Fitting a nanobody to a helical face of a DUF4258 protein

The site poses a problem of mixed chemistry. A helix presents aromatic and aliphatic side chains alongside an acidic one, and the neighbouring strand and loop lead to basic residues at either side. A binder must cover the nonpolar surface without stranding the polar groups around it, which need either water or a partner.

The target is a DUF4258 domain-containing protein from Rhodospirillaceae: MARRNVPTPIFPAHTKRLHALVSAHDCGFKYTFHALEEMTKADILRNDVEYVLRRATVQKVEQNQFEETWNCVGSDMDERRLEIVVVAYEREIKIKIITAWVRRP

The starting binder is a nanobody, numbered sequentially along its chain: QVQLVESGGGLVQAGGSLRLSCAASGSIFNFDFMGWYRQAPGKQRELVAAINSDGELKYADSVKGRFTLSRDNAKNTVYLQMNSLKPEDTAVYYCNVHTNGIYWGQGTQVTVSS

Here is the predicted structure of the unmutated complex.
Amino acid sequence: MARRNVPTPIFPAHTKRLHALVSAHDCGFKYTFHALEEMTKADILRNDVEYVLRRATVQKVEQNQFEETWNCVGSDMDERRLEIVVVAYEREIKIKIITAWVRRP
Amino acid sequence: QVQLVESGGGLVQAGGSLRLSCAASGSIFNFDFMGWYRQAPGKQRELVAAINSDGELKYADSVKGRFTLSRDNAKNTVYLQMNSLKPEDTAVYYCNVHTNGIYWGQGTQVTVSS
């Protein structure tokens, strides 16, 4: 039996929270300098990040001494698989992009 | 579309100074990032200095205290003041702007002789 190879989200609750956040009409996107440097190397535009995050699954959640980060994985409009590390500020309706890269197949 | 033109490069002795300019032609409405990269022969292009939309500044560790990024809002221009230049600063310097796309200038050569 052939099945489509669709990744199962590892963190379904965080995935729902991600989609709710980034679909809010006033969601603010902020980019760190590191994110912008990595996006430059990989030719990833702001519109690619926003497109992916609306459709991504959260596949890793890490806590450091400052904040919780989510690794969000999805495809852009050109079918590149992106991984985007974010910090969600749900009360402020903001999302901070920490880094982004094109995943290997 | 945005076009970026760098100027101000040249040959200078170690310890000297240069001022680079990057003038944007076209509309820059909401930028995420404006700044300078450099690339020496055989090396990867590296970030030198940048300003984000919040006005925050970042410098490479190797240039902190020697280089100053500034902006002239009226002229849509960014400047890189490079003081206490070292031979290791020899590179082609590129202006870079992130907005609705990623734009690069053609580069200006900086050569620091010992």
């Amino acid at each position: 039996m052939a099945r489509r190879n669709v990744p199962t989200p590892i963190f379904p609750a965080h995935t729902k929270r991600l989609h709710a956040l980034v679909s809010a009409h006033d969601c603010g996107f902020k980019y760190t300098f590191h994110a912008l440097e990595e996006m430059t190397k990989a030719d990833i535009l702001r519109n690619d990040v926003e497109y992916v995050l609306r459709r991504a699954t959260v596949q890793k959640v890490e806590q450091n001494q400052f904040e919780e980060t989510w690794n969000c994985v999805g495809s852009d409009m050109d079918e590149r698989r992106l991984e985007i590390v974010v910090v969600a500020y749900e009360r402020e309706i903001k999302i901070k992009i920490i880094t982004a890269w094109v995943r290997r197949p | 579309q945005v076009q970026l033109v760098e100027s101000g490069g040249g040959l200078v002795q170690a310890g000297g100074s240069l001022r680079l300019s990057c003038a944007a032609s076209g509309s820059i409405f909401n930028f995420d990032f404006m700044g300078w990269y450099r690339q020496a022969p055989g090396k990867q292009r590296e970030l030198v200095a940048a300003i984000n939309s919040d006005g925050e500044l970042k410098y490479a560790d190797s240039v902190k205290g020697r280089f100053t990024l500034s902006r002239d809002n009226a002229k849509n221009t960014v400047y890189l003041q490079m003081n206490s230049l070292k031979p290791e600063d020899t590179a082609v310097y590129y202006c870079n702007v992130h907005t609705n796309g990623i734009y690069w200038g053609q580069g200006t050569q900086v050569t620091v002789s010992s």

None of these binders has been made or assayed, and all structures and outcomes are computed. Each mutant is compared with the baseline, the best design up to that point. In the starting model, binder F33, A50, N52 and K58 surround target F33, while binder D32, D54 and K58 form salt bridges with target R46, K30 and E37, respectively.

1. F29S, T99L and I102V together are predicted to be very damaging. In CDR3, the backbone of T99 had hydrogen-bonded to target R46 and I102 had rested on target L45; F29, in CDR1, had no persistent contact. The mutant cannot be placed reliably on the target, so the loss cannot be traced to one edit.

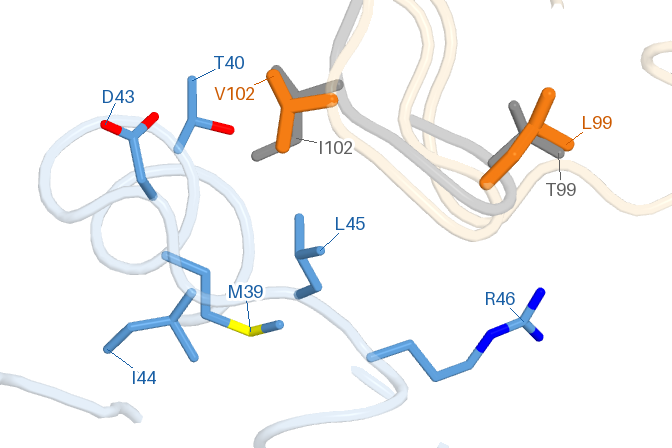
I102V and T99L near target T40, L45 and R46, with old side chains in gray, new ones in orange and target residues in blue. Dashes in these pictures mark polar contacts in a single prediction; the description keeps to bonds found in a majority of the models.

2. With E56D and H98T, the mutant scores below the baseline. CDR2 residue E56 only grazed target F33, but H98 in CDR3 lay against target L36 and T40 and hydrogen-bonded to T40. A short threonine may be unable to do the same, although no dependable model of the complex emerges to show it.

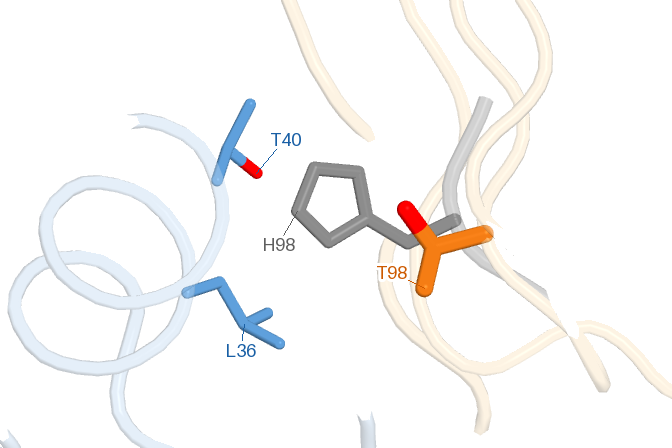
H98T with target L36 and T40.

3. The combination of D32L, H98N and I102V is predicted to improve binding. In CDR1, L32 gives up the aspartate's salt bridge to target R46 but fits against target Y31, L36 and R46, plausibly a better match for a largely nonpolar patch. N98 exchanges the histidine's contacts for a hydrogen bond to the backbone of target I44, and V102 meets target T40 and D43 instead of L45. The backbone hydrogen bond to target R46 passes from binder T99 to F31. The three edits share the credit and enter the baseline.

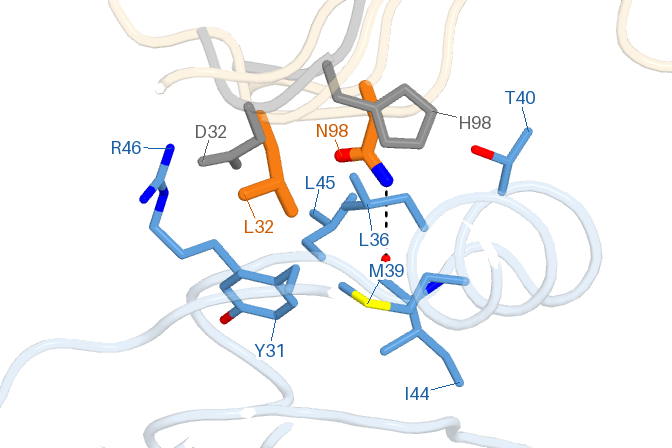
D32L and H98N with target Y31, L36, T40, I44 and R46.

4. F33K with T99I is predicted to impair binding severely, and the baseline stands. Binder F33, in CDR1, covered target F33, L36 and E37, whereas T99 hardly reached target L45. The mutant has no trustworthy placement. Replacing an aromatic ring with a charge on this nonpolar surface is the likelier cause, even with an acidic residue nearby.

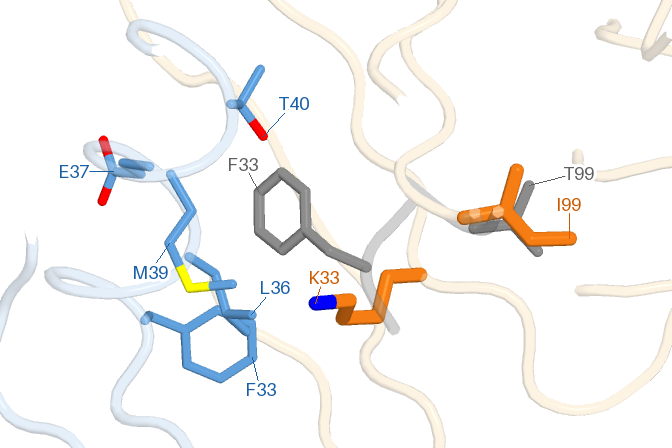
F33K and T99I, with the mutant laid onto the baseline pose, near target F33, L36 and E37.

5. The mutant carrying N30G and N98S scores far below the baseline, and its position on the target is uncertain. N30, in CDR1, had only brushed target R46, while N98 bonded to the backbone of target I44. Serine may be too short to keep that bond, and glycine may loosen CDR1.

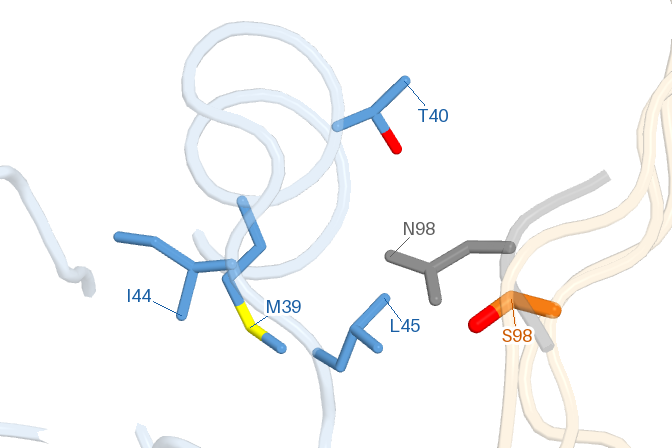
N98S with target M39, T40, I44 and L45.

6. L32F and I51P are predicted to be very harmful as a pair, and they yield no reliable complex. The larger ring may not fit where L32 sat among target Y31, L36 and R46. I51 scarcely touched target F33, but proline removes a backbone NH and could distort the strand at the start of CDR2.

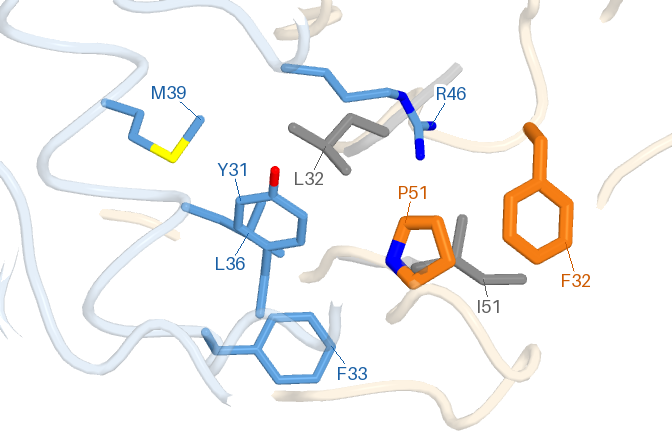
L32F and I51P, with the mutant laid onto the baseline pose, near target Y31, F33, L36 and R46.

7. Pairing N30G with L32I is predicted to impair binding greatly. Isoleucine is as nonpolar as leucine but branches closer to the backbone, which could spoil the fit against target Y31, L36 and R46. However, N30G also appeared in mutant 5, and again no dependable pose results, so the glycine may be responsible.

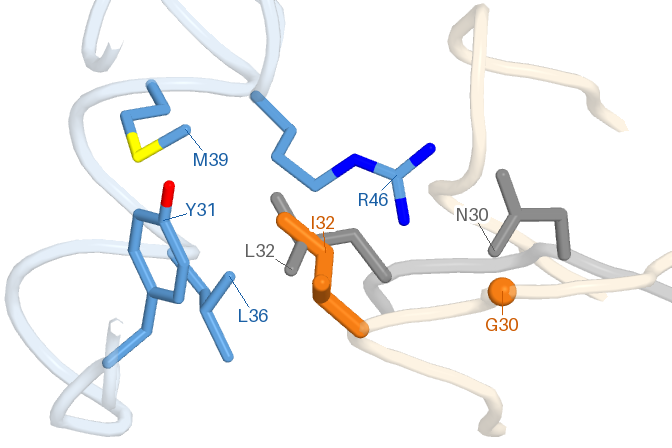
L32I and N30G near target Y31, L36 and R46.

8. S53N plus G101V scores below the baseline. In CDR2, S53 had only skimmed target R46; N53 hydrogen-bonds to the backbone of target F29 and Y31 and engages target K30. V101, in CDR3, makes no lasting contact. The binder shifts, and D54 trades its salt bridge with target K30 for one with target K94. The bond from binder F31 to target R46 is lost, as is the contact of framework L47 with target E37. The new hydrogen bonds apparently do not repay what is displaced.

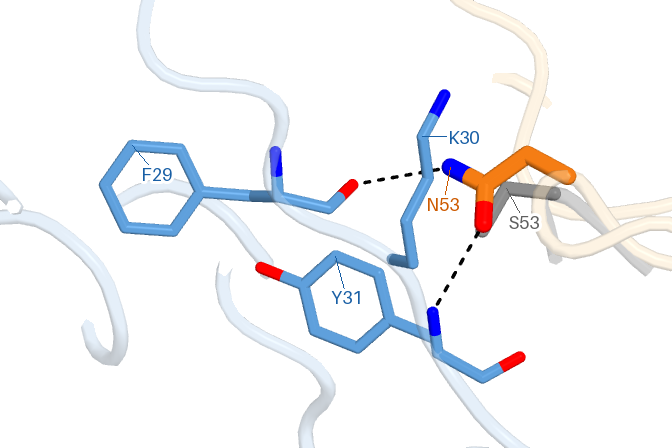
S53N, with the old binder laid onto the new pose, beside target F29, K30 and Y31.

9. F31E together with D54E is predicted to be harmful. The backbone hydrogen bond from position 31 to target R46 disappears, and the new glutamate forms no salt bridge in its place. In CDR2, E54 keeps the aspartate's charge but loses its bridge to target K30. Complementary charges seem to help only when geometry brings them together.

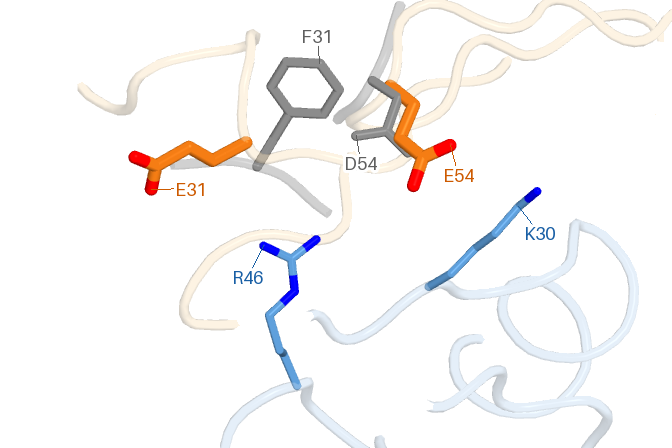
D54E and F31E with target K30 and R46.

10. E56D and T99L are predicted to be advantageous, and both join the baseline. D56 lies against target F33 as E56 did, and L99, like T99, is at the very edge of target L45. Binder A50 loses its close contact with target F33. These contacts do not explain the gain. Both edits appeared earlier in lower-scoring mutants, so neither is harmful in every setting.

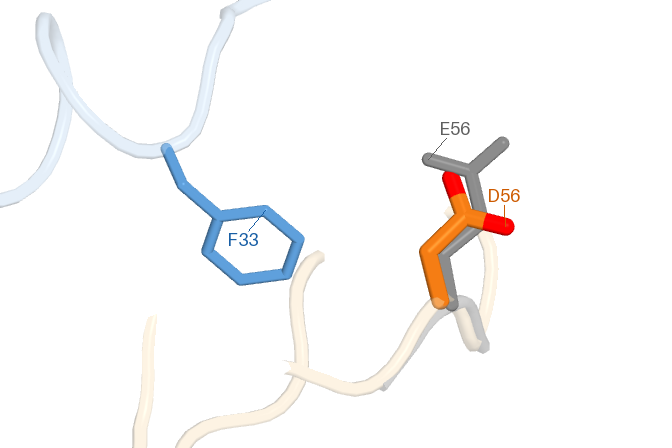
E56D beside target F33.

11. N98F with G101E is predicted to be harmless, scoring about level with the baseline, which is retained. F98 gives up the bond to the backbone of target I44 and settles on target L36 and M39; E101 stays marginal to target L45. Binder N100 gains hydrogen bonds to the backbone of target R46 and N47, and A50 regains target F33, while V102 leaves target D43. The new contacts may roughly offset the old.

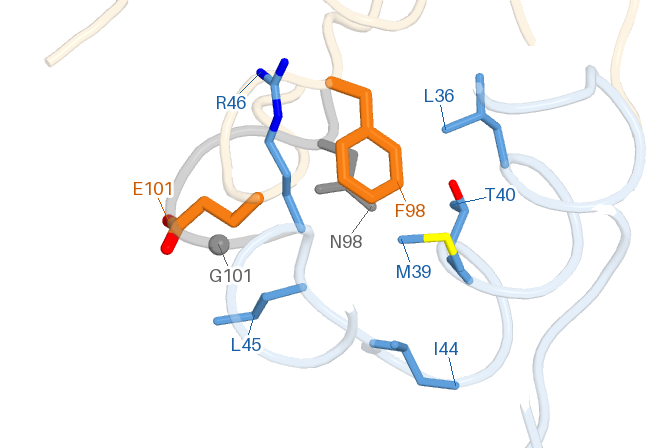
N98F and G101E near target L36, M39, I44 and L45.

12. For A50P and L99R, the prediction is a large impairment of binding, with no reliable placement. A50 and L99 made only glancing contact with target F33 and L45, respectively, so lost packing explains little. Proline may strain the CDR2 strand, or arginine may be unwelcome near target R46.

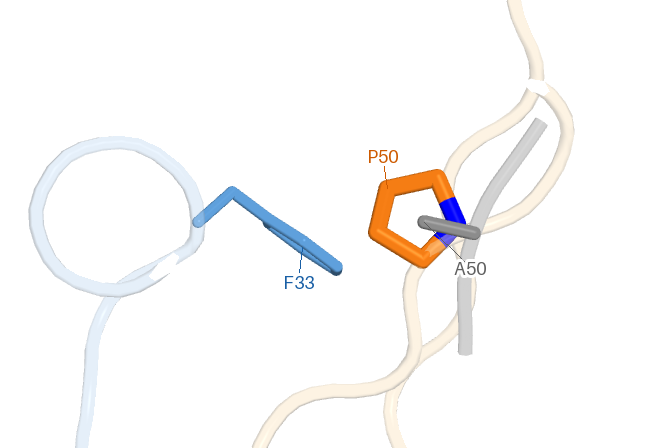
A50P beside target F33.

13. F31L combined with L99F scores far below the baseline and leaves the pose unresolved. F31 bonded to target R46 through its backbone, which leucine could also do, and L99 hardly met target L45. The contacts offer no clear cause, though either side chain may help shape its loop.

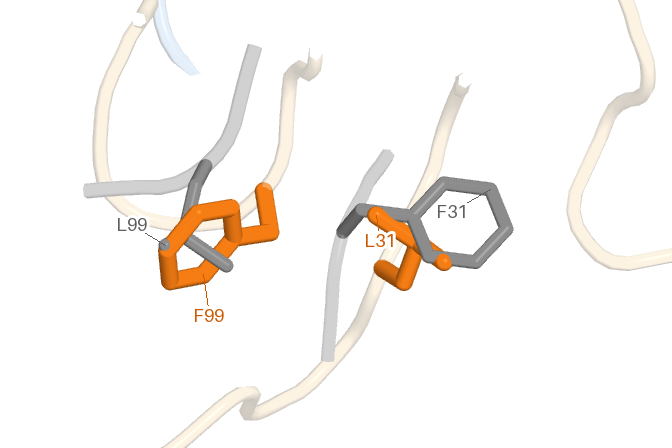
L99F and F31L, with no target residue close enough to be drawn.

14. L32F and N98H are predicted to be strongly damaging. F32 keeps target L36 and R46 but loses Y31. H98 rests on and hydrogen-bonds to target T40 instead of the I44 backbone. Binder V102 loses target T40 and D43, and a backbone bond from binder N30 to target R46, present in this baseline, also goes. The two larger rings may prevent CDR1 and CDR3 from seating properly.

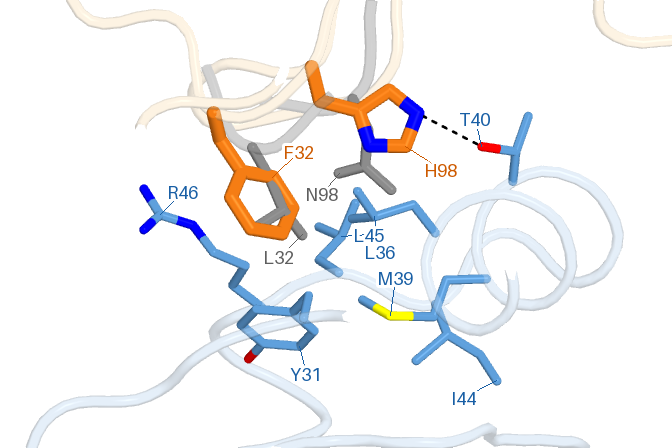
L32F and N98H with target Y31, L36, T40, I44 and R46.

15. The triple edit N30Q, L32M and V102Q is predicted to be very harmful. It alters three contact points at once: N30 bonded through its backbone to target R46, L32 met target Y31, L36 and R46, and V102 met target T40 and D43. Longer, more flexible side chains may fit these places poorly, but there is no credible pose to check.

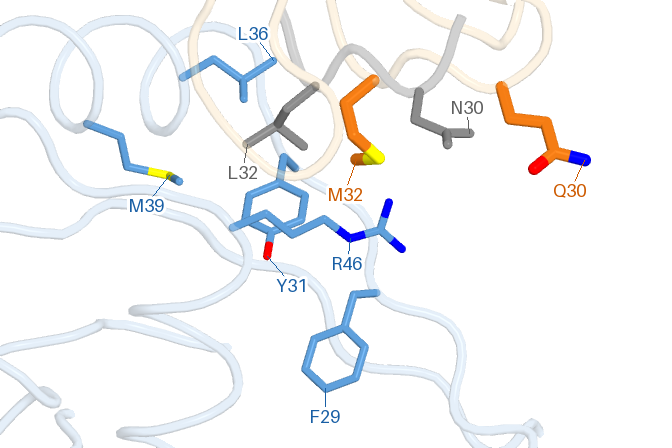
L32M and N30Q near target Y31, L36 and R46.

16. I51Y and D54E are predicted to be tolerated without a gain, so neither is kept. Y51 is as peripheral to target F33 as isoleucine was. This time E54 keeps the salt bridge to target K30 and also lies against that residue, while binder V102 loses target T40. Set beside mutant 9, this suggests that either acid can serve, depending on its surroundings.

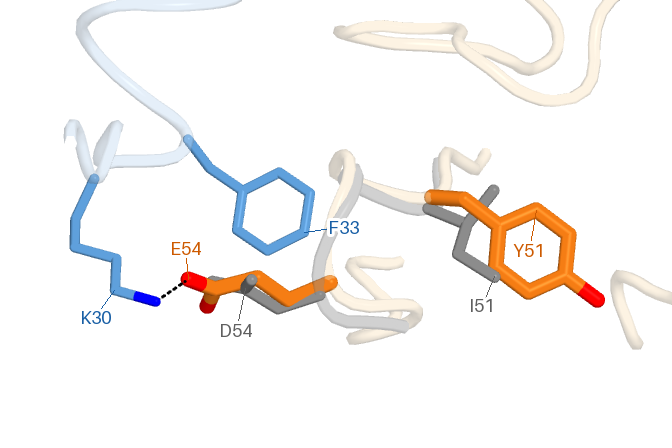
D54E and I51Y with target K30 and F33.

17. With F29S and M34L, the mutant scores above the baseline and replaces it. Neither CDR1 position contacts the target consistently, before or after, so any benefit is presumably indirect, perhaps through loop shape. All three edits of mutant 1 are now in the baseline, which suggests that their effect depends on the rest of the sequence.

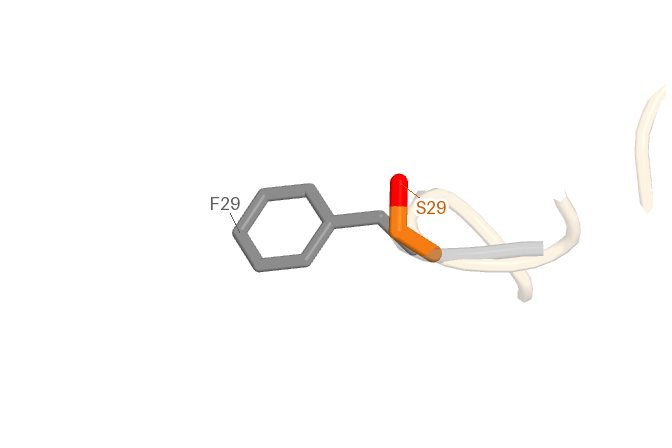
F29S, with no target residue close enough to be drawn.

18. N98H and V102I, which restore the starting residues, are predicted to impair binding and are not kept. H98 touches target L45 and bonds to the backbone of target R46 rather than I44. I102 adds target L45 to the valine's contacts with T40 and D43. Extra contact brings no advantage here, perhaps because the smaller pair suits this stretch of the target better.

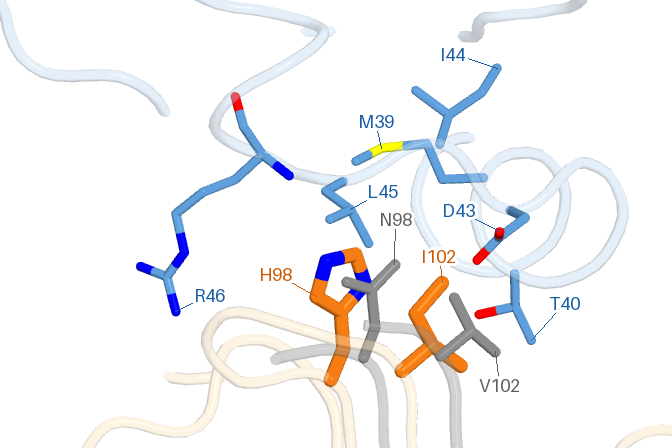
V102I and N98H with target T40, D43, I44, L45 and R46.

The best design is mutant 17, which carries F29S, D32L, M34L, E56D, H98N, T99L and I102V. It scores far above the starting nanobody, and its interface is predicted with confidence.

Its sequence is: QVQLVESGGGLVQAGGSLRLSCAASGSISNFLFLGWYRQAPGKQRELVAAINSDGDLKYADSVKGRFTLSRDNAKNTVYLQMNSLKPEDTAVYYCNVNLNGVYWGQGTQVTVSS

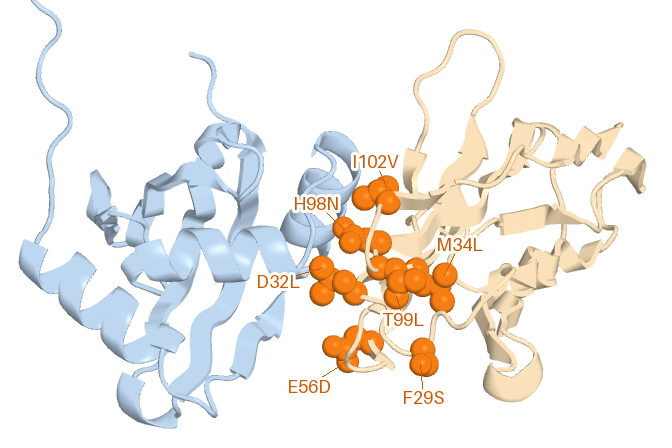
The whole final complex, with the target in pale blue, the binder in pale orange and side chains that differ from the start as orange spheres.

The predictions favor a nonpolar centre in CDR1, with leucine at binder position 32 against target Y31, L36 and R46, and phenylalanine at 33 over target F33 and L36. Binder N52, D56 and K58 complete the surround of target F33, while framework L47 and W104 meet target E37 and T40. At the edges, the models favor an acid at 54 for target K30, retain K58 opposite target E37, and let the CDR1 backbone hydrogen-bond to target R46. In CDR3 they favor asparagine at 98, bonded to the backbone of target I44, and a compact valine at 102 against target T40 and D43. Phenylalanine at 98 is tolerated alongside G101E.

The predictions argue against replacing L32 or F33, against histidine, serine or threonine at 98, and against glycine at 30 or proline at 50 or 51. They also disfavor replacing F31, even though its contact is made through the backbone. Because every mutant carries several edits, these preferences are inferred from combinations and may change with the surrounding sequence.